# A minibinder against Psb28

Psb28 is a small protein associated with the assembly of photosystem II. The site considered here comprised several of its strands, including the C-terminal one, along with nearby loops and a hydrophobic helix face.

Target sequence: MTARIQLARGTDEQVDDVRVTRNKDGSISVATFSFFKPNCMVQGEAQGFQEITGLFLIDDEGEITCRNVSAKYANGTLVRVEAVHKMEGATEWERFLRFMERYAVTNGMDFNKA

Starting binder, 75 residues: MDTEKYIIIPLKDYKGKTYYLVIDKETGYEDYFDENGNEADFKENMKLYYYFRYGIDHDENEEFEFFLFRKKLKQ

Backbone model:
């Protein structure tokens, strides 16, 4: 039972932060995952590139998949990869939160809410 | 303020007001400061993040919940 996050299939990542905004009635929640120097992009000396196919949140309940992933560059150098996952309704939110709680415990992440 | 540990990027909103995005070089964490160098509180930090990253304006009349999970630094 291990919660994992991947950007390229088969390569586990350590997300640097996950920012969530959730409207008051809980009908829409948006999570933004930020990966500073993701493992899939740091491999290789001459060329550092790898195919990112999505955001995959994997635990023993299954997988949450998001395709809204983009690379951010500064001065021609990759700075980070970001993924935006939109959730509608309580079921998606509660499933996401269960995943994040598992992942945060396993990976020692700090949590803050306002 | 540029240091060995931080990247500091000046940003301007549509009205020309200056903010500073501070990126921790070790963690990649992004935090926002006002033009006077004061760190935005948690809620304002999240609003600025969404504004500058995605063009999302969290209307001052709307109530939102914000959550942040961050990787801990190991000493």
């Amino acid at each position: 039972m291990t919660a994992r996050i991947q950007l390229a299939r088969g390569t586990d990542e350590q997300v640097d932060d996950v920012r969530v905004t959730r409207n008051k009635d809980g009908s829409i929640s948006v999570a933004t995952f930020s990966f500073f120097k993701p493992n899939c992009m740091v491999q290789g000396e001459a060329q550092g590139f790898q195919e990112i196919t999505g955001l995959f949140l994997i635990d023993d309940e299954g997988e949450i998949t998001c395709r809204n992933v983009s690379a951010k560059y500064a001065n021609g150098t990759l700075v980070r990869v970001e993924a935006v996952h939109k959730m509608e309704g309580a079921t998606e939110w509660e499933r996401f939160l269960r995943f994040m709680e598992r992942y945060a415990v396993t990976n020692g992440m700090d949590f803050n809410k306002a | 303020m540029d240091t060995e540990k931080y990247i500091i990027i000046p940003l301007k909103d549509y009205k020309g007001k200056t903010y500073y995005l501070v990126i921790d070089k070790e963690t990649g964490y992004e935090d926002y400061f006002d033009e006077n160098g004061n760190e935005a509180d948690f809620k304002e930090n999240m609003k600025l993040y969404y504004y500058f990253r995605y063009g999302i304006d969290h209307d001052e009349n709307e109530e939102f919940e914000f959550f942040l999970f961050r990787k801990k630094l190991k000493q």

Nothing was measured: all structures and effects on binding were computed. In each round, a script mutated the parent sequence, meaning the best design up to that point.

## Strand 4 and the loop beyond it

Round 1 examined R70N and K71M, and the predicted result was a loss in binding relative to the parent sequence. On binder strand 4, Arg70 and Lys71 had formed salt bridges with target Asp17 and Asp16, respectively. The variant could not be placed reliably, perhaps because neutral side chains no longer complemented this acidic patch.

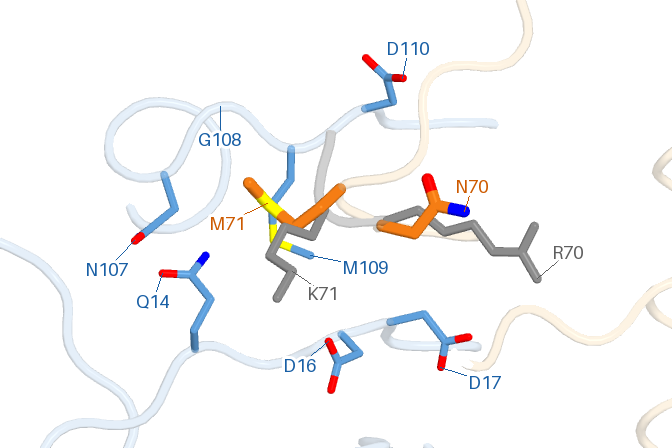
R70N and K71M near target Asp16 and Asp17, with old side chains gray, new ones orange and target residues blue. The close-ups each come from a single predicted structure, whose polar contacts are dashed; the text goes by what most predictions agree on, which may be fewer bonds.

In round 2, predicted affinity after Y29F and K72R stood far above that of the parent sequence. In the loop after strand 4, Arg72 kept the salt bridge to target Asp110 and added hydrogen bonds to the backbone of target Gly108 and Met109. Phe29, on binder strand 3, lay against target Asp16 as tyrosine had. The new bonds suggested that arginine helped, though neither mutation was tested alone. Both were carried forward.

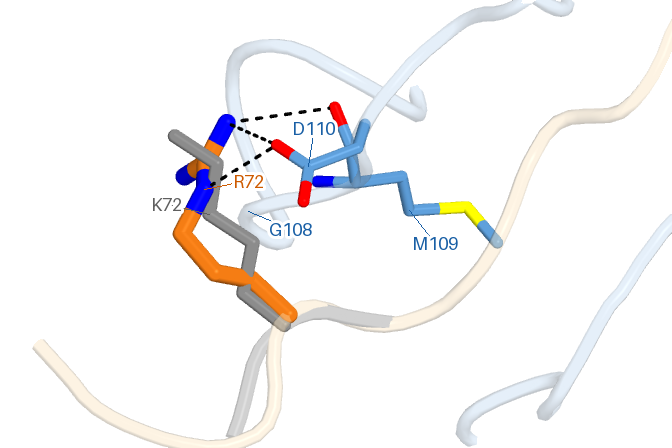
K72R beside target Gly108, Met109 and Asp110.

In round 3, F67V and F69W were beneficial for modelled binding. Both strand 4 positions kept their backbone pairing. Trp69 reached Phe96 and Leu97 on the target helix, while Val67 gave up contact with target Arg22, Trp93 and Lys113. Fuller occupation of the hydrophobic pocket by the indole plausibly outweighed that loss. Both mutations were kept.

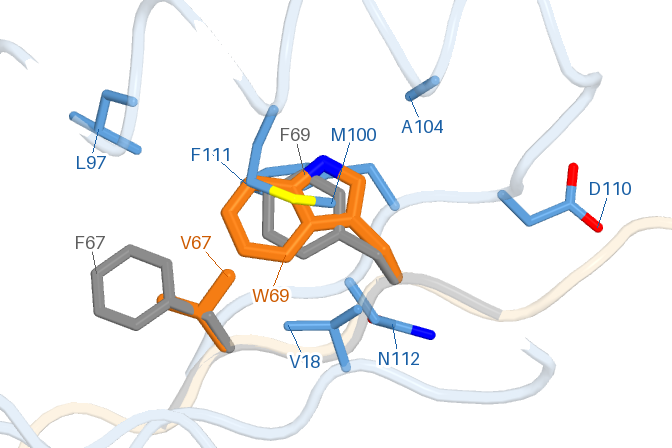
F67V and F69W among target Val18, Leu97, Met100 and Phe111.

## Helix 1 alongside strand 4

The round 4 binder, bearing Y50R and Y54N, was predicted to underperform the parent sequence by a wide margin. On binder helix 1, Arg50 still reached target Thr21 but lost tyrosine's hydrogen bonds to the backbone of target Arg19 and Val20. Binder Tyr54 had covered target Thr32 and Val84 and bonded to Glu82, whereas asparagine made no lasting contact. This sheet surface seemed to prefer broad rings.

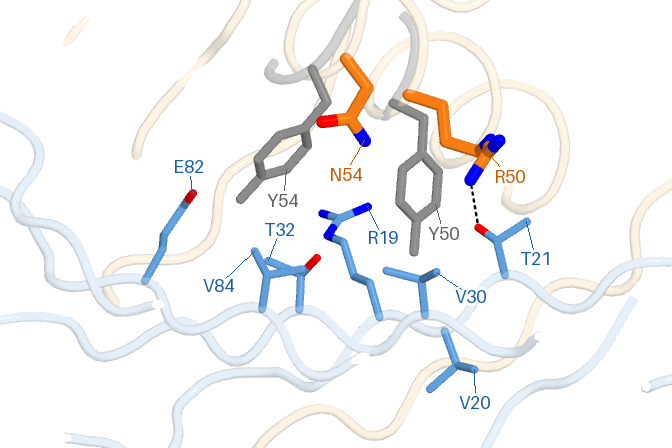
Y50R and Y54N near target Thr21, Thr32, Glu82 and Val84.

Round 5 examined F42D and R72H, giving a large computed loss in binding. Phe42 of helix 1 had rested on target Asn112, Lys113 and Ala114, but aspartate only grazed Ala114. Binder His72 replaced the salt bridge to target Asp110 with a hydrogen bond. Either the missing ring or the missing charge could have been responsible.

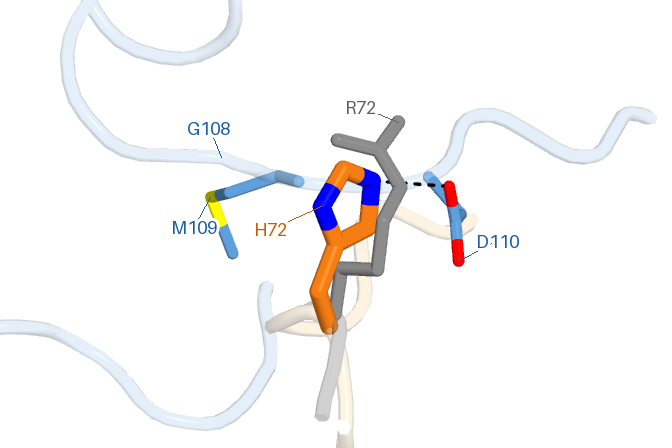
R72H beside target Gly108, Met109 and Asp110.

In round 6, expected affinity after E26I and R70K fell far below that of the parent sequence. Binder loop position 26 only brushed target Phe36, before and after. Lys70 kept its positive charge yet lost the salt bridge to target Asp17, suggesting that arginine's reach and forked tip mattered.

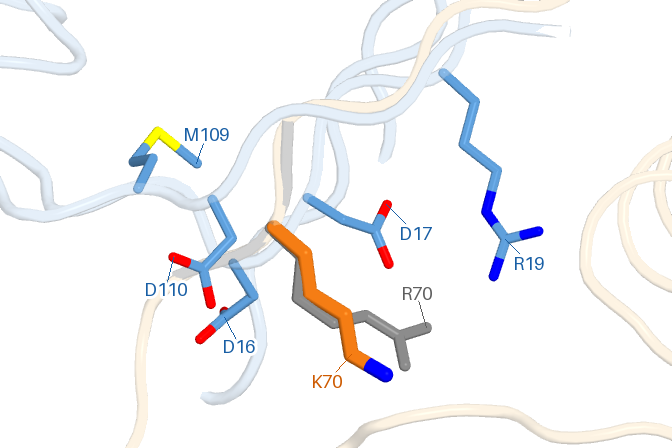
R70K near target Asp17, Arg19 and Asp110.

In round 7, Y50W and V67N were about neutral for predicted binding, and were not kept. Binder Trp50 exchanged hydrogen bonds for wider packing that extended to target Val30 and Thr32. Binder Asn67 met target Val20 and Phe111 as valine had. Both mutations may have been tolerated, or their effects may have cancelled.

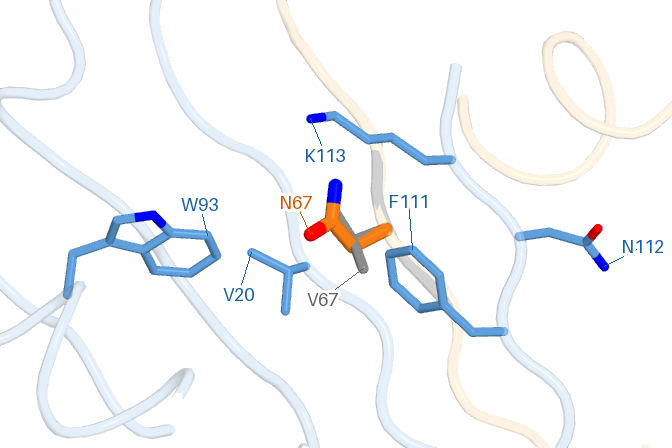
V67N among target Val20, Trp93 and Phe111.

The round 8 binder, bearing Y50F and L68A, outperformed the parent sequence in the model. Lacking the hydroxyl, Phe50 lay across target Arg19, Val20, Thr21 and Thr32, so tyrosine's hydrogen bonds appeared dispensable. Ala68 on strand 4 lost contact with target Asp17 but stayed paired with the backbone of target Asn112. Both mutations were carried forward.

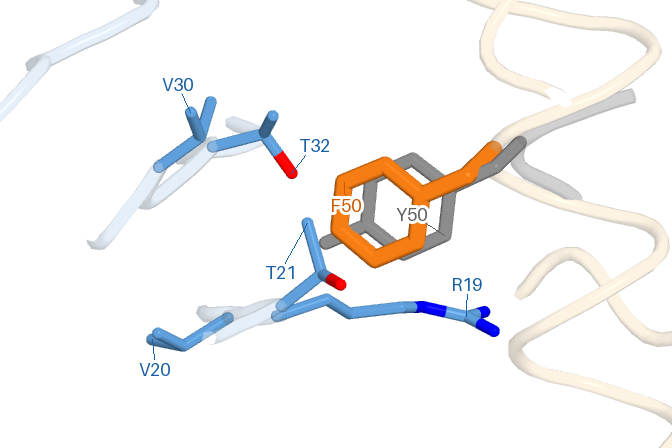
Y50F against target Arg19, Val20, Thr21 and Thr32.

Round 9 examined E26L and F66K, and the result was a large predicted loss. Binder Leu26 stayed at the fringe. On strand 4, Lys66 kept the backbone bond to target Ala114 but lost the ring's contact with target Thr21, the likelier cause.

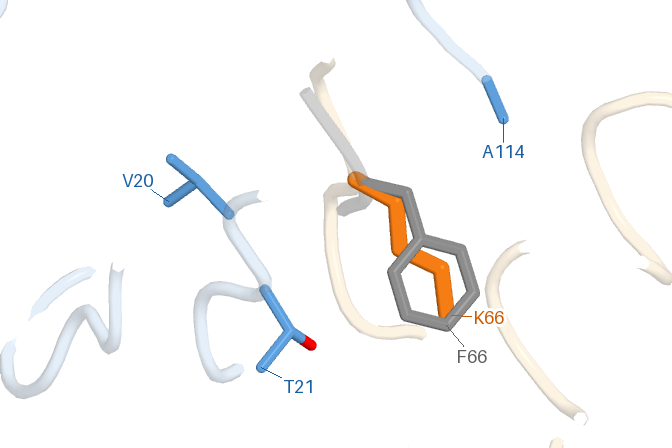
F66K near target Val20, Thr21 and Ala114.

In round 10, modelled affinity after M46R and R53K stood far below that of the parent sequence. On helix 1, Met46 had leaned on target Arg19, and Arg53 had formed a salt bridge with target Glu82. No dependable bound structure emerged, so repulsion between binder Arg46 and target Arg19 remained only a possible explanation.

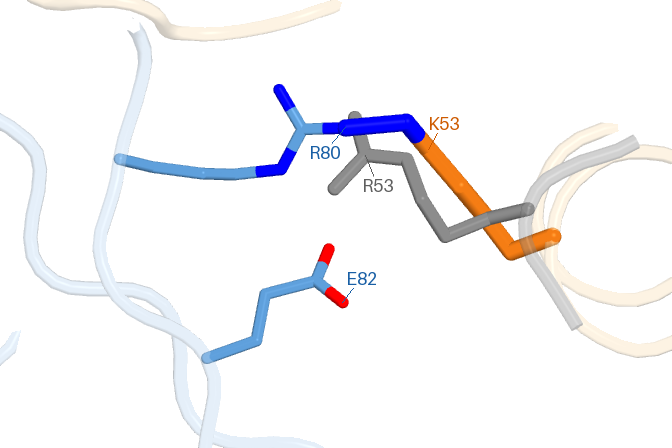
R53K beside target Arg80 and Glu82.

## The groove around strand 4

In round 11, E26N and K71Y were strongly detrimental to predicted binding. Binder Asn26 had no stable target contact. Tyr71 gained a hydrogen bond to target Gln14 but gave up the salt bridge to target Asp16, apparently a poor exchange on an acidic surface.

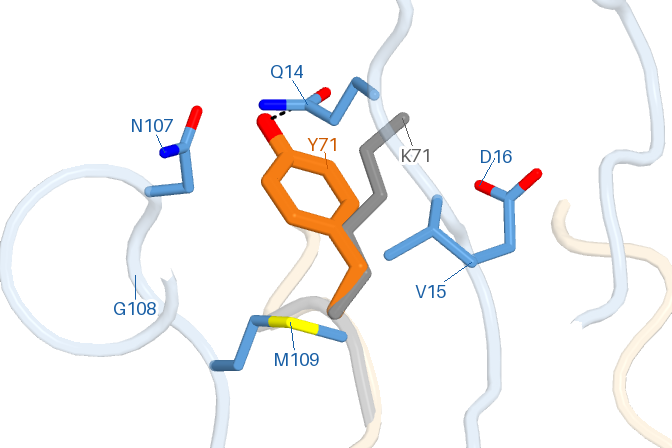
K71Y near target Gln14 and Asp16.

The round 12 binder, bearing E26M and W69I, was computed to fall far short of the parent sequence. Binder Met26 did not settle against the target. Ile69 touched target Ala104 but no longer packed against target Val18, Phe96 or Leu97. Hydrophobicity without the indole's size seemed insufficient for this pocket.

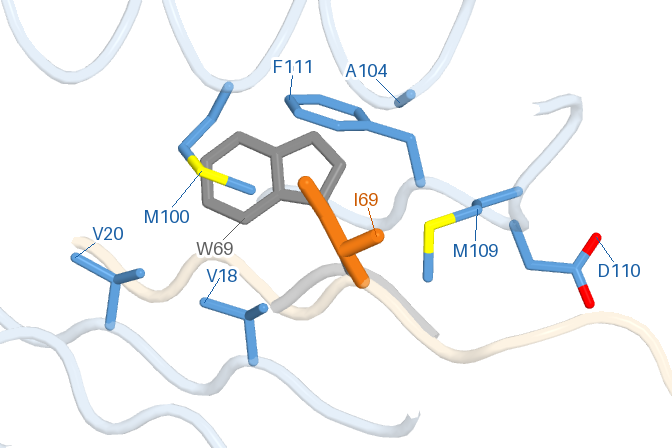
W69I among target Val18, Met100, Ala104 and Phe111.

Round 13 examined W69H and R70K, giving a large loss in expected binding. The model could not position this binder with confidence. Histidine was probably too small and polar for the pocket around target Met100, and Lys70 had already failed to bridge to target Asp17 in round 6.

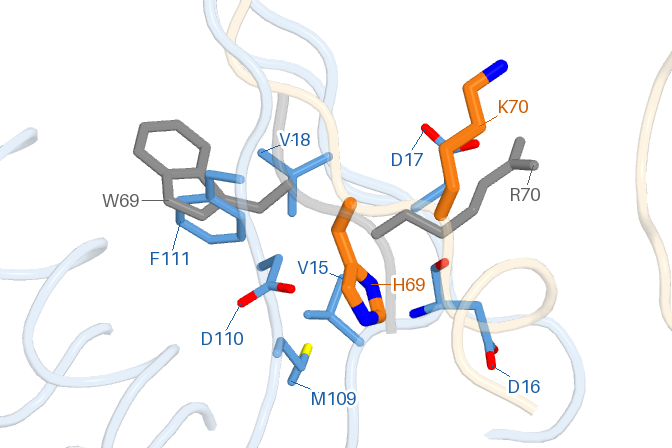
W69H and R70K near target Asp17, Val18 and Phe111.

In round 14, predicted affinity after E65F and R70K lay far below that of the parent sequence. Binder Glu65 had formed salt bridges with target Arg22 and Lys113. The binder now shifted: Phe65 took over position 67's place by target Val20, Trp93 and Phe111, and Lys70 paired with target Gly108 instead of Asp110. The new ring may have drawn the strand out of register.

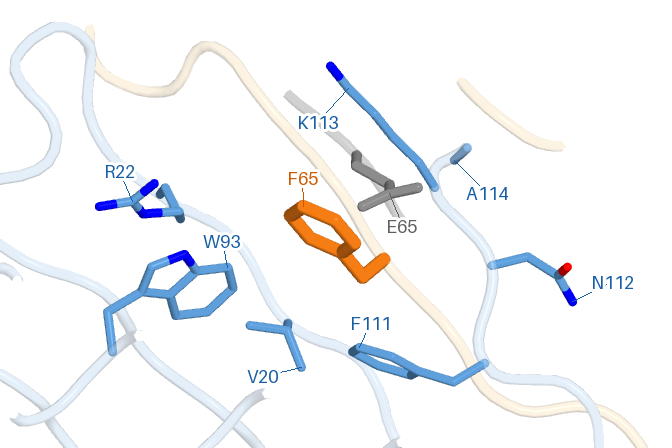
E65F near target Val20, Arg22, Trp93 and Lys113, with the old binder laid onto the new pose.

In round 15, V67Y and A68L were detrimental to modelled binding. Binder Tyr67 added contact with target Val20, Arg22 and Lys113, and Leu68 reached target Asp17 and Arg19. These gains did not explain the outcome, although binder Glu65 stopped packing against target Lys113, a possible sign of crowding.

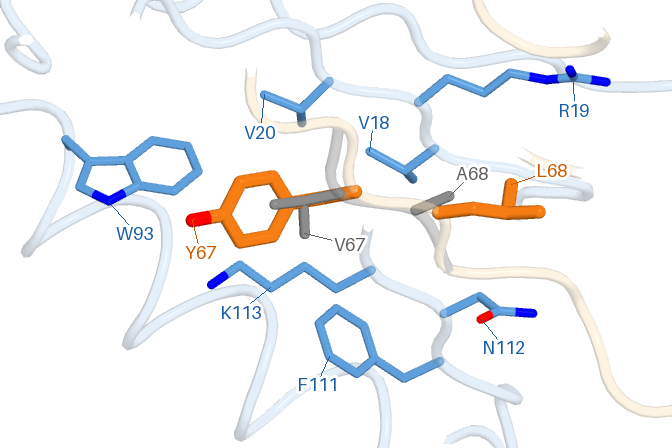
V67Y and A68L among target Arg19, Val20, Trp93 and Lys113.

The round 16 binder, bearing T27D and W69F, underperformed the parent sequence in the prediction. Phe69 lost the reach to target Phe96 and Leu97, supporting the reading of round 3. Binder loop residue 27 still only skimmed target Asp16 and Phe36, though its new negative charge may also have counted.

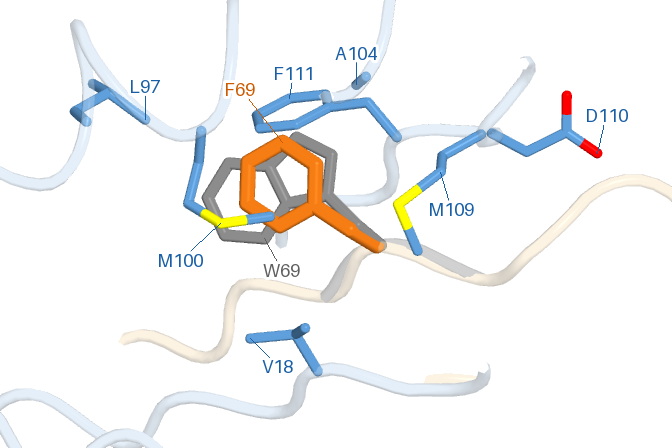
W69F among target Val18, Leu97, Met100 and Phe111.

## The flanks of the interface

Round 17 examined F42W and E65W, and the result was a large predicted loss. Binder Trp42 held on to target Ala114 but not Asn112 or Lys113. Trp65 lost glutamate's salt bridges and paired with target Val20 instead of Arg22, suggesting a slip like that of round 14.

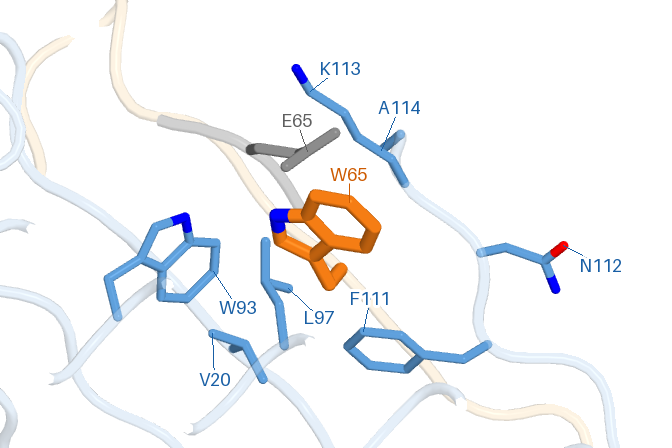
E65W near target Val20, Trp93 and Phe111, with the old binder superimposed on the new pose.

In round 18, computed affinity after E30L and F42A stood below that of the parent sequence. On strand 3, Leu30 still touched target Arg80 but could not form glutamate's salt bridge. Binder Ala42 scarcely reached target Ala114. Either loss could have accounted for the decline.

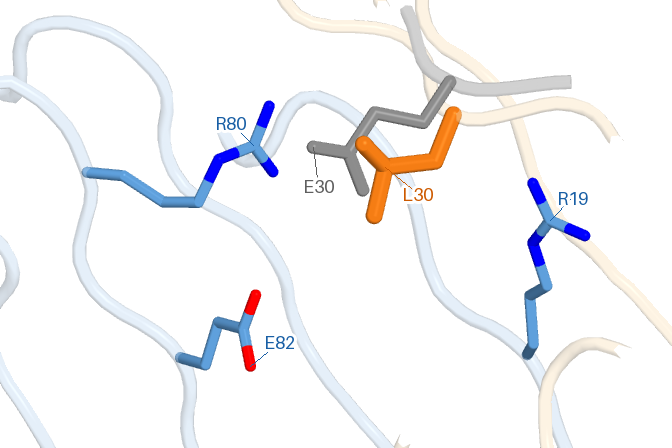
E30L near target Arg19, Arg80 and Glu82.

## The whole interface

The best design came from round 8 and carried Y29F, Y50F, F67V, L68A, F69W and K72R. It was predicted to bind far better than the starting binder, with a confidently modelled interface.

Final sequence: MDTEKYIIIPLKDYKGKTYYLVIDKETGFEDYFDENGNEADFKENMKLYFYFRYGIDHDENEEFEFVAWRKRLKQ

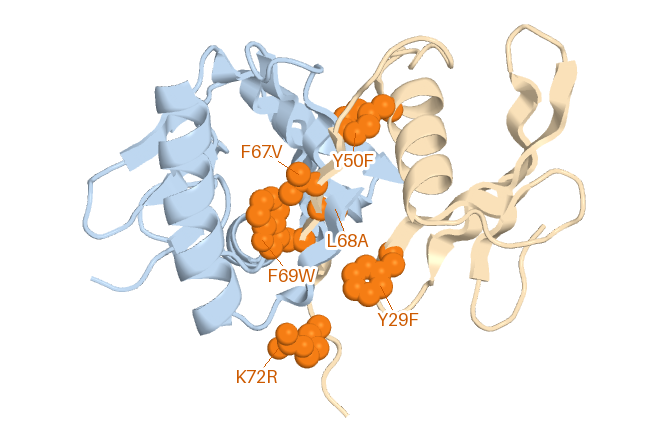
The final complex, with the target pale blue, the binder pale orange and side chains that differ from the start as orange spheres.

Because mutations came in pairs, preferences at single positions remained inferences. The predictions favored a binder strand paired with target Asp16 to Arg22 on one side and the target's C-terminal strand on the other. Along it, they favored Trp69 in the hydrophobic pocket, Phe66 over target Thr21, and compact residues at 67 and 68. Complementary charges flanked this core: binder Glu65 for target Arg22 and Lys113, and binder Arg70, Lys71 and Arg72 for target Asp17, Asp16 and Asp110. Elsewhere on the binder, they favored rings at 29, 42, 50 and 54, uncharged Met46, and salt bridges from Glu30 and Arg53.

The predictions weighed against designs that removed those salt bridges (even by placing lysine at 70), shrank residue 69, replaced Phe42, or put an aromatic residue at binder position 65, where it could shift the strand's register.